# Nanobody edits against a GYD domain-containing protein

The target was a GYD domain-containing protein from Pseudomonadota.

Target sequence: MSYVTVSNWNLESWDDSMLGIAQDKFVPMIQALGATTVSMVRTGDLSMMVVTHYPDGETAKIAAEKISEIRSEAAAEFSMSLVSVQAGEVLASG

Starting nanobody (both chains numbered sequentially): QVQLQESGGGLVQAGGSLRLSCAASGSDFLFNSVGWYRQAPGKEREFVAGITLFDKIKYADSVKGRFTISRDNAKNTVYLQMNSLKPEDTAVYYCAVRLLSRGPINLGDESDYNYWGQGTQVTVSS

Here is the predicted structure of the unmutated complex.
Amino acid sequence: MSYVTVSNWNLESWDDSMLGIAQDKFVPMIQALGATTVSMVRTGDLSMMVVTHYPDGETAKIAAEKISEIRSEAAAEFSMSLVSVQAGEVLASG
Amino acid sequence: QVQLQESGGGLVQAGGSLRLSCAASGSDFLFNSVGWYRQAPGKEREFVAGITLFDKIKYADSVKGRFTISRDNAKNTVYLQMNSLKPEDTAVYYCAVRLLSRGPINLGDESDYNYWGQGTQVTVSS
Repeated sequence: MSYVTVSNWNLESWDDSMLGIAQDKFVPMIQALGATTVSMVRTGDLSMMVVTHYPDGETAKIAAEKISEIRSEAAAEFSMSLVSVQAGEVLASG
Repeated sequence: QVQLQESGGGLVQAGGSLRLSCAASGSDFLFNSVGWYRQAPGKEREFVAGITLFDKIKYADSVKGRFTISRDNAKNTVYLQMNSLKPEDTAVYYCAVRLLSRGPINLGDESDYNYWGQGTQVTVSS
């Protein structure tokens, strides 16, 4: 069954380069760890959500340590704070 | 485990240009931060330029405007383009890699890097 993680973030500010870096570096980096899609979603003036799909929970589990390290580097580099992470199997989709 | 190979060094006249390359095996530069350091005879090793895994770049003041760091992830290679070379740029140049870890990298802190290349000699004649 496919598997999804959702991380929520607060930002101190929007860096002008963030969208380019997200598209050119962050997304390919996460896909190299086995993600099928990665979406960065603006949820407020200084907040965003990252939604990551994996083909199964085992792929997500194998990626988890590197994902945690990437989050730490991103938090420091872009002055962002991780608020929460939720994860689970996809029970229905369309 | 990670092997780094610098190349592109040599002898050049002042005002000239060289491009150094650092190629890696055993690690994918997509996940790594990379730094260039140099050591002249009788001197401490010093930071030259670095690039984070998110492509944020830092230069030492002495090379700003003359040196450019870049990366080519398809070739697993990082470059240091050195223009307007001066005799004081003469040194052995080292490539260093920091593997992905928890916490920010200080590109100018030697202790943040996990693996180092063997170095390539750059000699700038006056």

All structures and binding outcomes described here were computational predictions, not measurements.

## S101Y

The first candidate, S101Y in CDR3, was predicted to be harmful. The nanobody's Ser101 had only grazed the target's Glu69 and Glu73, and with tyrosine the complex could not be modelled reliably. The ring may have been too bulky. The starting design remained the baseline.

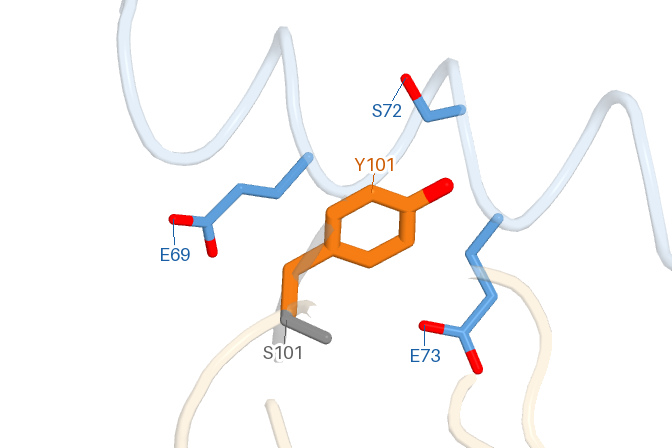
S101Y near target Glu69, Ser72 and Glu73, with the old side chain gray, the new one orange and target residues blue. The close-ups each come from a single predicted structure, whose polar contacts are dashed; the text counts only contacts that most of the models share.

## S101N and R102G

Together, S101N and R102G in CDR3 were predicted to be very helpful, and became the baseline. Ser101 and Arg102 had only brushed the target, whereas Asn101 and Gly102 both hydrogen-bonded through their backbones to target Glu73. Nanobody Ile105 gained packing on target Glu77, while Thr52 lost its contacts there and Phe54 left target Ile21.

Glycine can adopt backbone angles that other residues find costly, which may have let the loop settle around Glu73. This candidate alone could not divide the credit between the edits.

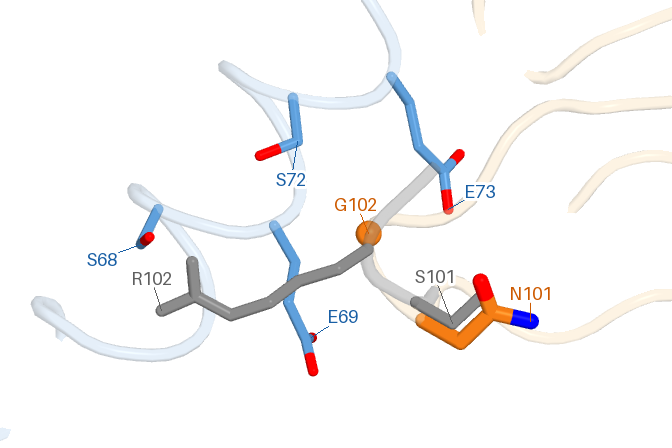
S101N and R102G with target Ser68, Glu69, Ser72 and Glu73.

## F54Y

In CDR2, F54Y was predicted to be very harmful. Phe54 had nestled among the target's Phe26, Met29, Glu73, Ala74, Glu77 and Phe78, but the tyrosine variant had no dependable binding arrangement. Tyrosine adds only a hydroxyl, so this largely hydrophobic site probably lacked either room or a hydrogen-bond partner for it.

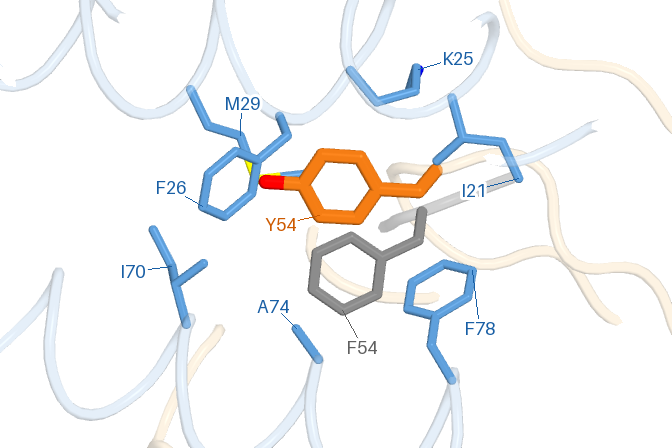
F54Y laid onto the earlier design's pose, with target Ile21, Lys25, Phe26, Met29, Ile70, Ala74 and Phe78.

## R98F

A very harmful effect was predicted for R98F in CDR3. Arg98 had formed a salt bridge with target Glu73, while phenylalanine made no lasting contact. The backbone bonds from Asn101 and Gly102 also vanished, and new CDR2 contacts with target Glu73 and Glu77 did not compensate. The arginine seemed to help hold the loop around Glu73.

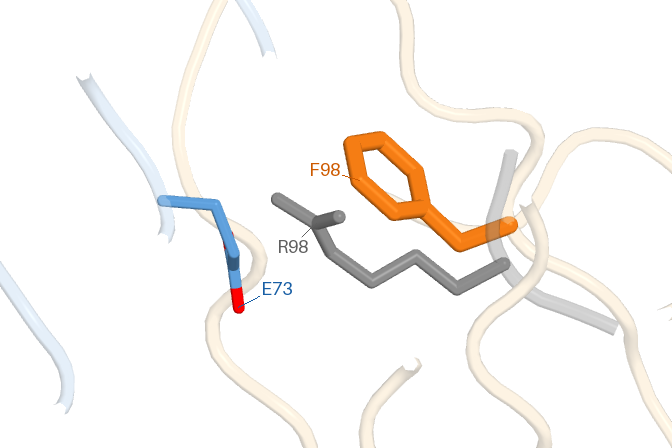
R98F beside target Glu73.

## G103R

G103R, also in CDR3, was predicted to be helpful and was carried into the baseline. Both glycine and arginine only skimmed target Glu73. Elsewhere, Thr52 regained its hydrogen bond and packing with target Glu77, and Pro104 settled on target Ala76. Lys56 lost its hydrogen bond to Glu77's backbone, and Ile105 its packing on that residue.

The benefit was probably indirect, perhaps from a changed loop shape or extra positive charge near an acidic surface.

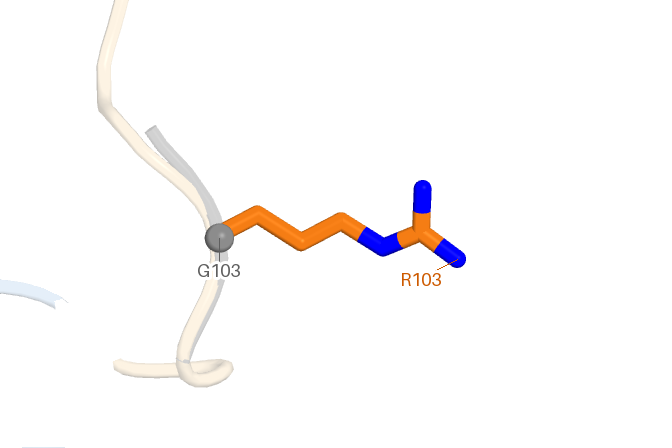
G103R, with no target residue close enough to be drawn.

## G102R

Restoring arginine with G102R was predicted to be very harmful. Arg102 reached a salt bridge with target Glu65, but Gly102's backbone bond to target Glu73 disappeared, as did Arg98's salt bridge and Leu100's packing there. A new backbone bond from Ile105 to Glu73 did not make up for them. This single reversal showed that the glycine mattered in the current baseline.

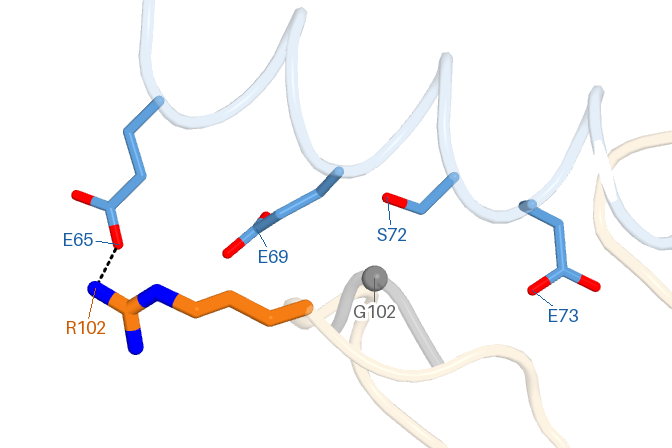
G102R with target Glu65, Glu69, Ser72 and Glu73.

## N101R

The next candidate, N101R, was predicted to be very harmful as well. Arg101 kept Asn101's backbone bond to target Glu73, and Lys56 recovered its bond to the backbone of target Glu77. These contacts did not explain the decline, although tyrosine's earlier result also suggested that large side chains fitted poorly here.

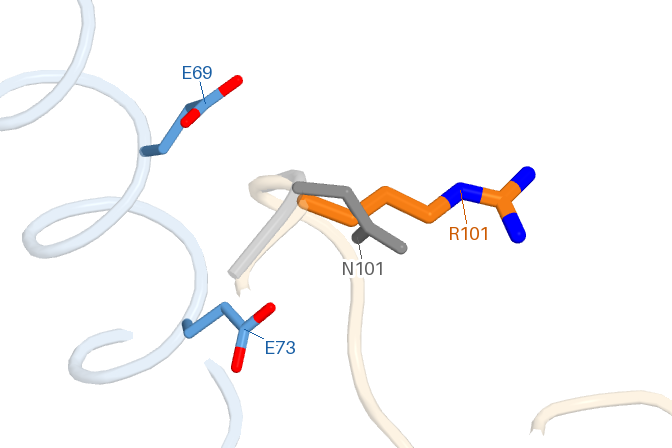
N101R near target Glu69 and Glu73.

## G102T

For G102T, the predicted effect was very harmful. Threonine gave up glycine's bond to target Glu73 and only grazed target Glu69 and Ser72. Arg98 and Asn101 lost their bonds to Glu73 too, while Leu53, Pro104 and Ile105 picked up contacts with it. Even a modest side chain apparently rearranged the loop.

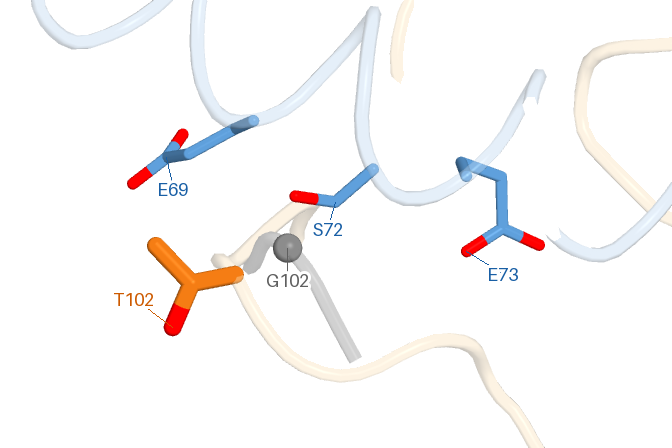
G102T with target Glu69, Ser72 and Glu73.

## G102L

Leucine at the same position, G102L, was also predicted to be very harmful. It packed against target Ser68 and Glu69, but glycine's bond to target Glu73 was gone, along with the contacts that Arg98, Leu100 and Asn101 had made there. Added packing seemed a poor trade for that network.

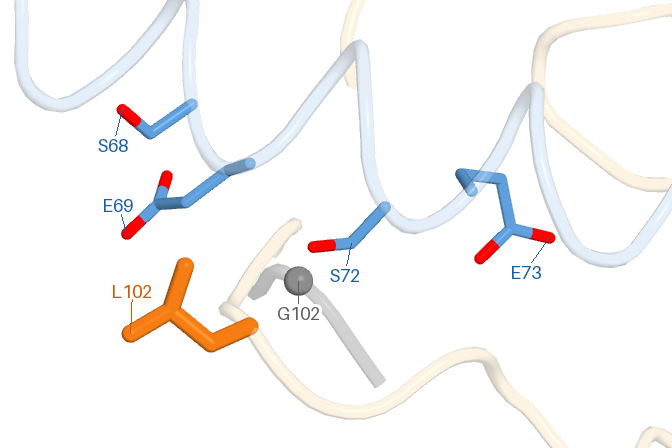
G102L with target Ser68, Glu69, Ser72 and Glu73.

## K56E

Reversing a CDR2 charge with K56E was predicted to be very harmful. Lys56 had rested against target Glu77, and with glutamate no reliable complex emerged. Repulsion between the two carboxylates was a likely cause.

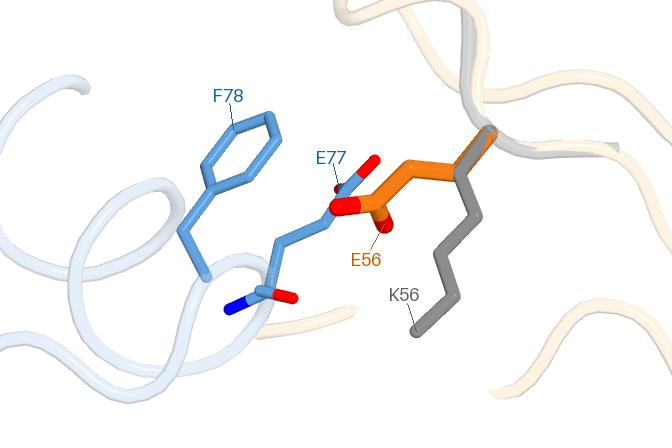
K56E laid onto the earlier design's pose, with target Glu77 and Phe78.

## L100E

L100E in CDR3 was likewise predicted to be very harmful. Leu100 had lain along the target's Lys66, Glu69, Ile70 and Glu73, whereas the variant's placement was uncertain. Glutamate probably both weakened hydrophobic packing on Ile70 and clashed in charge with the nearby acids.

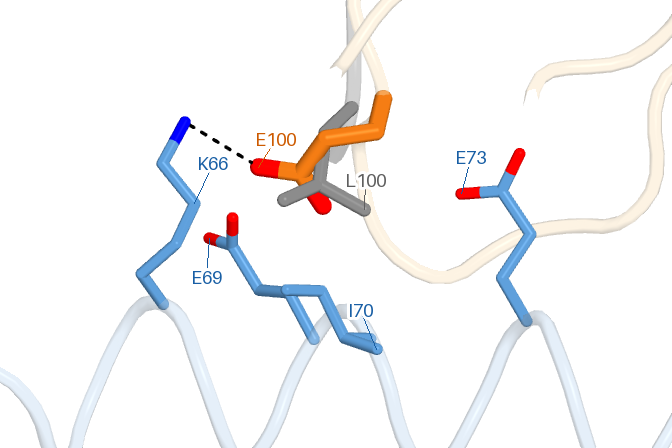
L100E with target Lys66, Glu69, Ile70 and Glu73.

## L30I

In CDR1, L30I was predicted to be helpful, so it joined the baseline. Leu30 had packed against target Met29. Isoleucine kept that contact and also reached target Pro28. The two residues are equally large and similarly hydrophobic, so branching closer to the backbone probably gave a better fit to this helical surface.

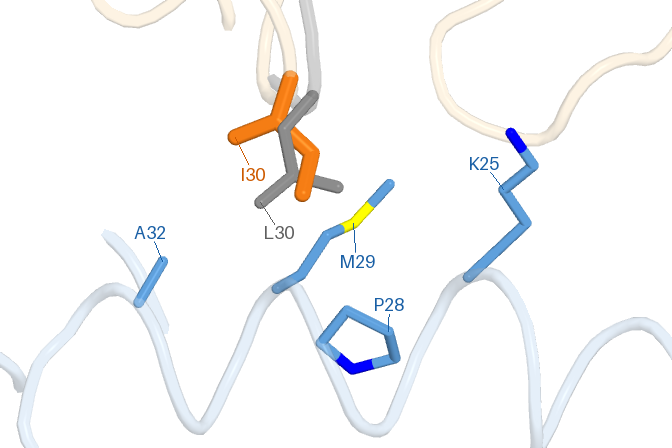
L30I with target Lys25, Pro28, Met29 and Ala32.

## R103G and D112E

The CDR3 pair R103G and D112E was predicted to be harmful. Position 103 still only skimmed target Glu73, and neither residue at 112 contacted the target consistently. Pro104, however, came off target Ala76. That fitted the earlier benefit of Arg103, but a contribution from D112E could not be excluded.

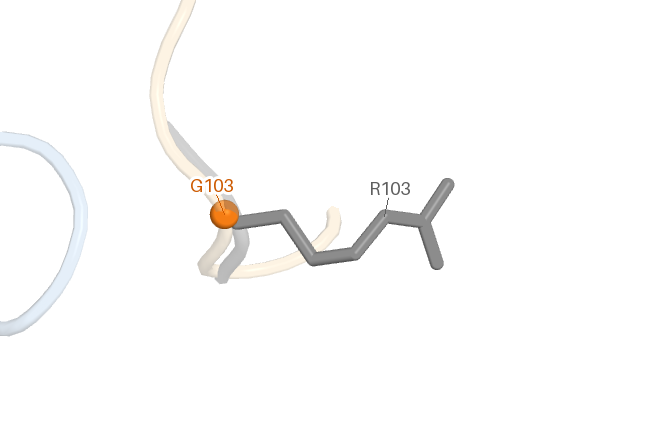
R103G, with no target residue near enough to be drawn.

## G102Y

With G102Y, the prediction was again very harmful. The backbone hydrogen bond at 102 moved from target Glu73 to target Ser72. Arg98 and Leu100 lost their hold on Glu73, and Ile30 slipped off target Pro28, suggesting a shift that extended beyond CDR3.

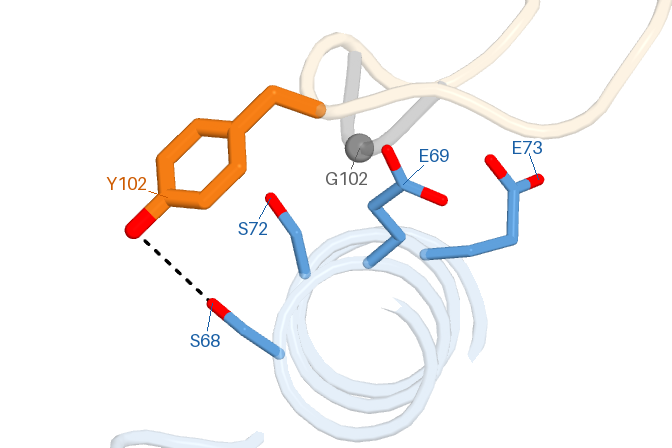
G102Y with target Ser68, Glu69, Ser72 and Glu73.

## F31L and D55N

Combining F31L in CDR1 with D55N in CDR2 was predicted to be very harmful. Phe31 had covered the target's Met29, Leu33 and Ile70, but the smaller leucine reached only Met29. Asn55 still touched target Lys25 but, being neutral, lost Asp55's salt bridge. Either loss, or both, could have been responsible.

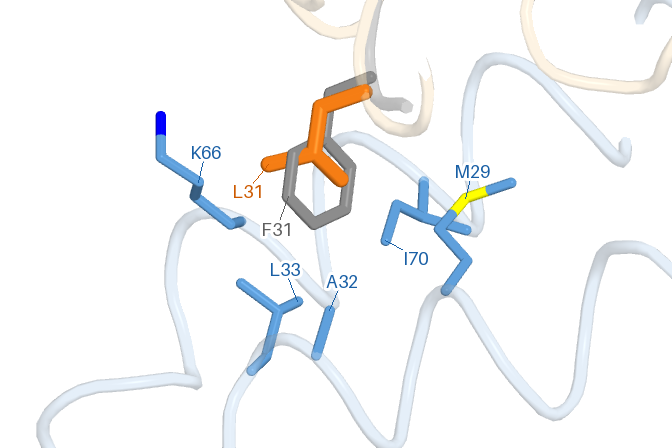
F31L with target Met29, Ala32, Leu33, Lys66 and Ile70.

## G102V

The G102V candidate was predicted to be very harmful. Like tyrosine, valine bonded through its backbone to target Ser72 instead of Glu73, and Arg98, Leu100 and Asn101 all lost their Glu73 contacts. Extra packing from Phe31, Leu53 and Phe54 did not offset this.

Charged, polar, aliphatic and aromatic replacements for Gly102 had all broken Arg98's salt bridge. This loop arrangement therefore seemed to need glycine's flexibility or lack of bulk.

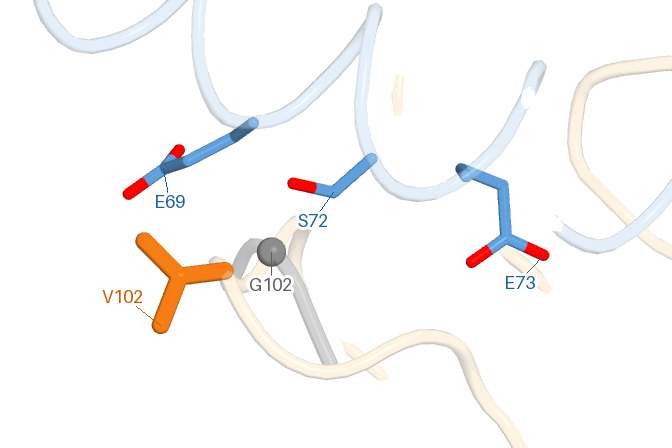
G102V with target Glu69, Ser72 and Glu73.

## N101Q

Lengthening the side chain with N101Q was predicted to be very harmful. Gln101 retained Asn101's backbone bond to target Glu73, so the contacts offered no explanation. Since glutamine, arginine and tyrosine all fared poorly here, a short side chain may have suited the loop best.

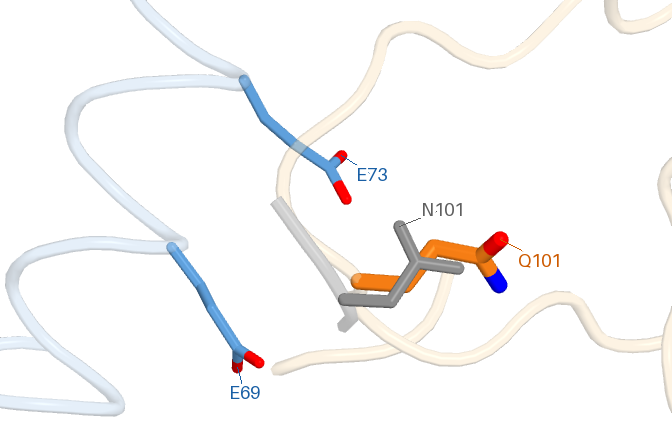
N101Q near target Glu69 and Glu73.

## The final design

The best design carried L30I, S101N, R102G and G103R. Its predicted binding was far better than the starting nanobody's, and its interface was modelled with confidence.

Final sequence: QVQLQESGGGLVQAGGSLRLSCAASGSDFIFNSVGWYRQAPGKEREFVAGITLFDKIKYADSVKGRFTISRDNAKNTVYLQMNSLKPEDTAVYYCAVRLLNGRPINLGDESDYNYWGQGTQVTVSS

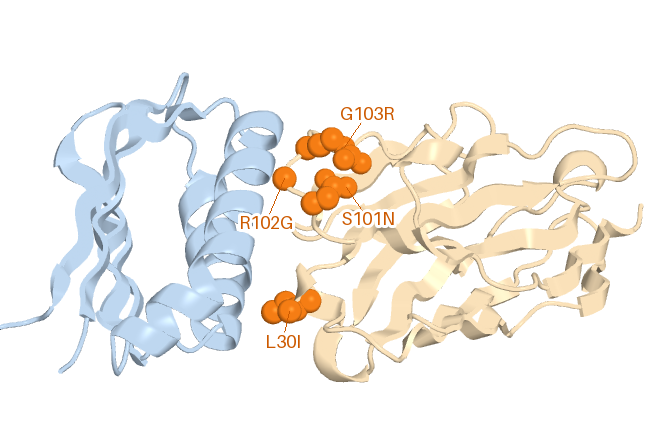
The final complex, with the target pale blue, the nanobody pale orange and side chains that differ from the start as orange spheres.

## What this target wants from a binder

The predictions favored a CDR3 organized around target Glu73, with a salt bridge from Arg98 and backbone hydrogen bonds from Asn101 and Gly102. Glycine was preferred at 102 and a short polar residue at 101. Arginine helped at 103 despite making little direct contact.

On the target's helices, they favored well-fitted hydrophobic side chains: nanobody Ile30 on Pro28 and Met29, Leu100 against Ile70, and Phe54 among Phe26, Met29, Ile70, Ala74 and Phe78. Nanobody Thr52 and Lys56 engaged target Glu77. Phe31 on target Met29, Leu33 and Ile70, and Asp55 opposite target Lys25, also looked worth keeping, though they were only changed together.

The predictions argued against acidic residues at 56 or 100, a hydroxyl on the ring at 54, larger side chains at 101, and trading the Glu73 network for new contacts nearby.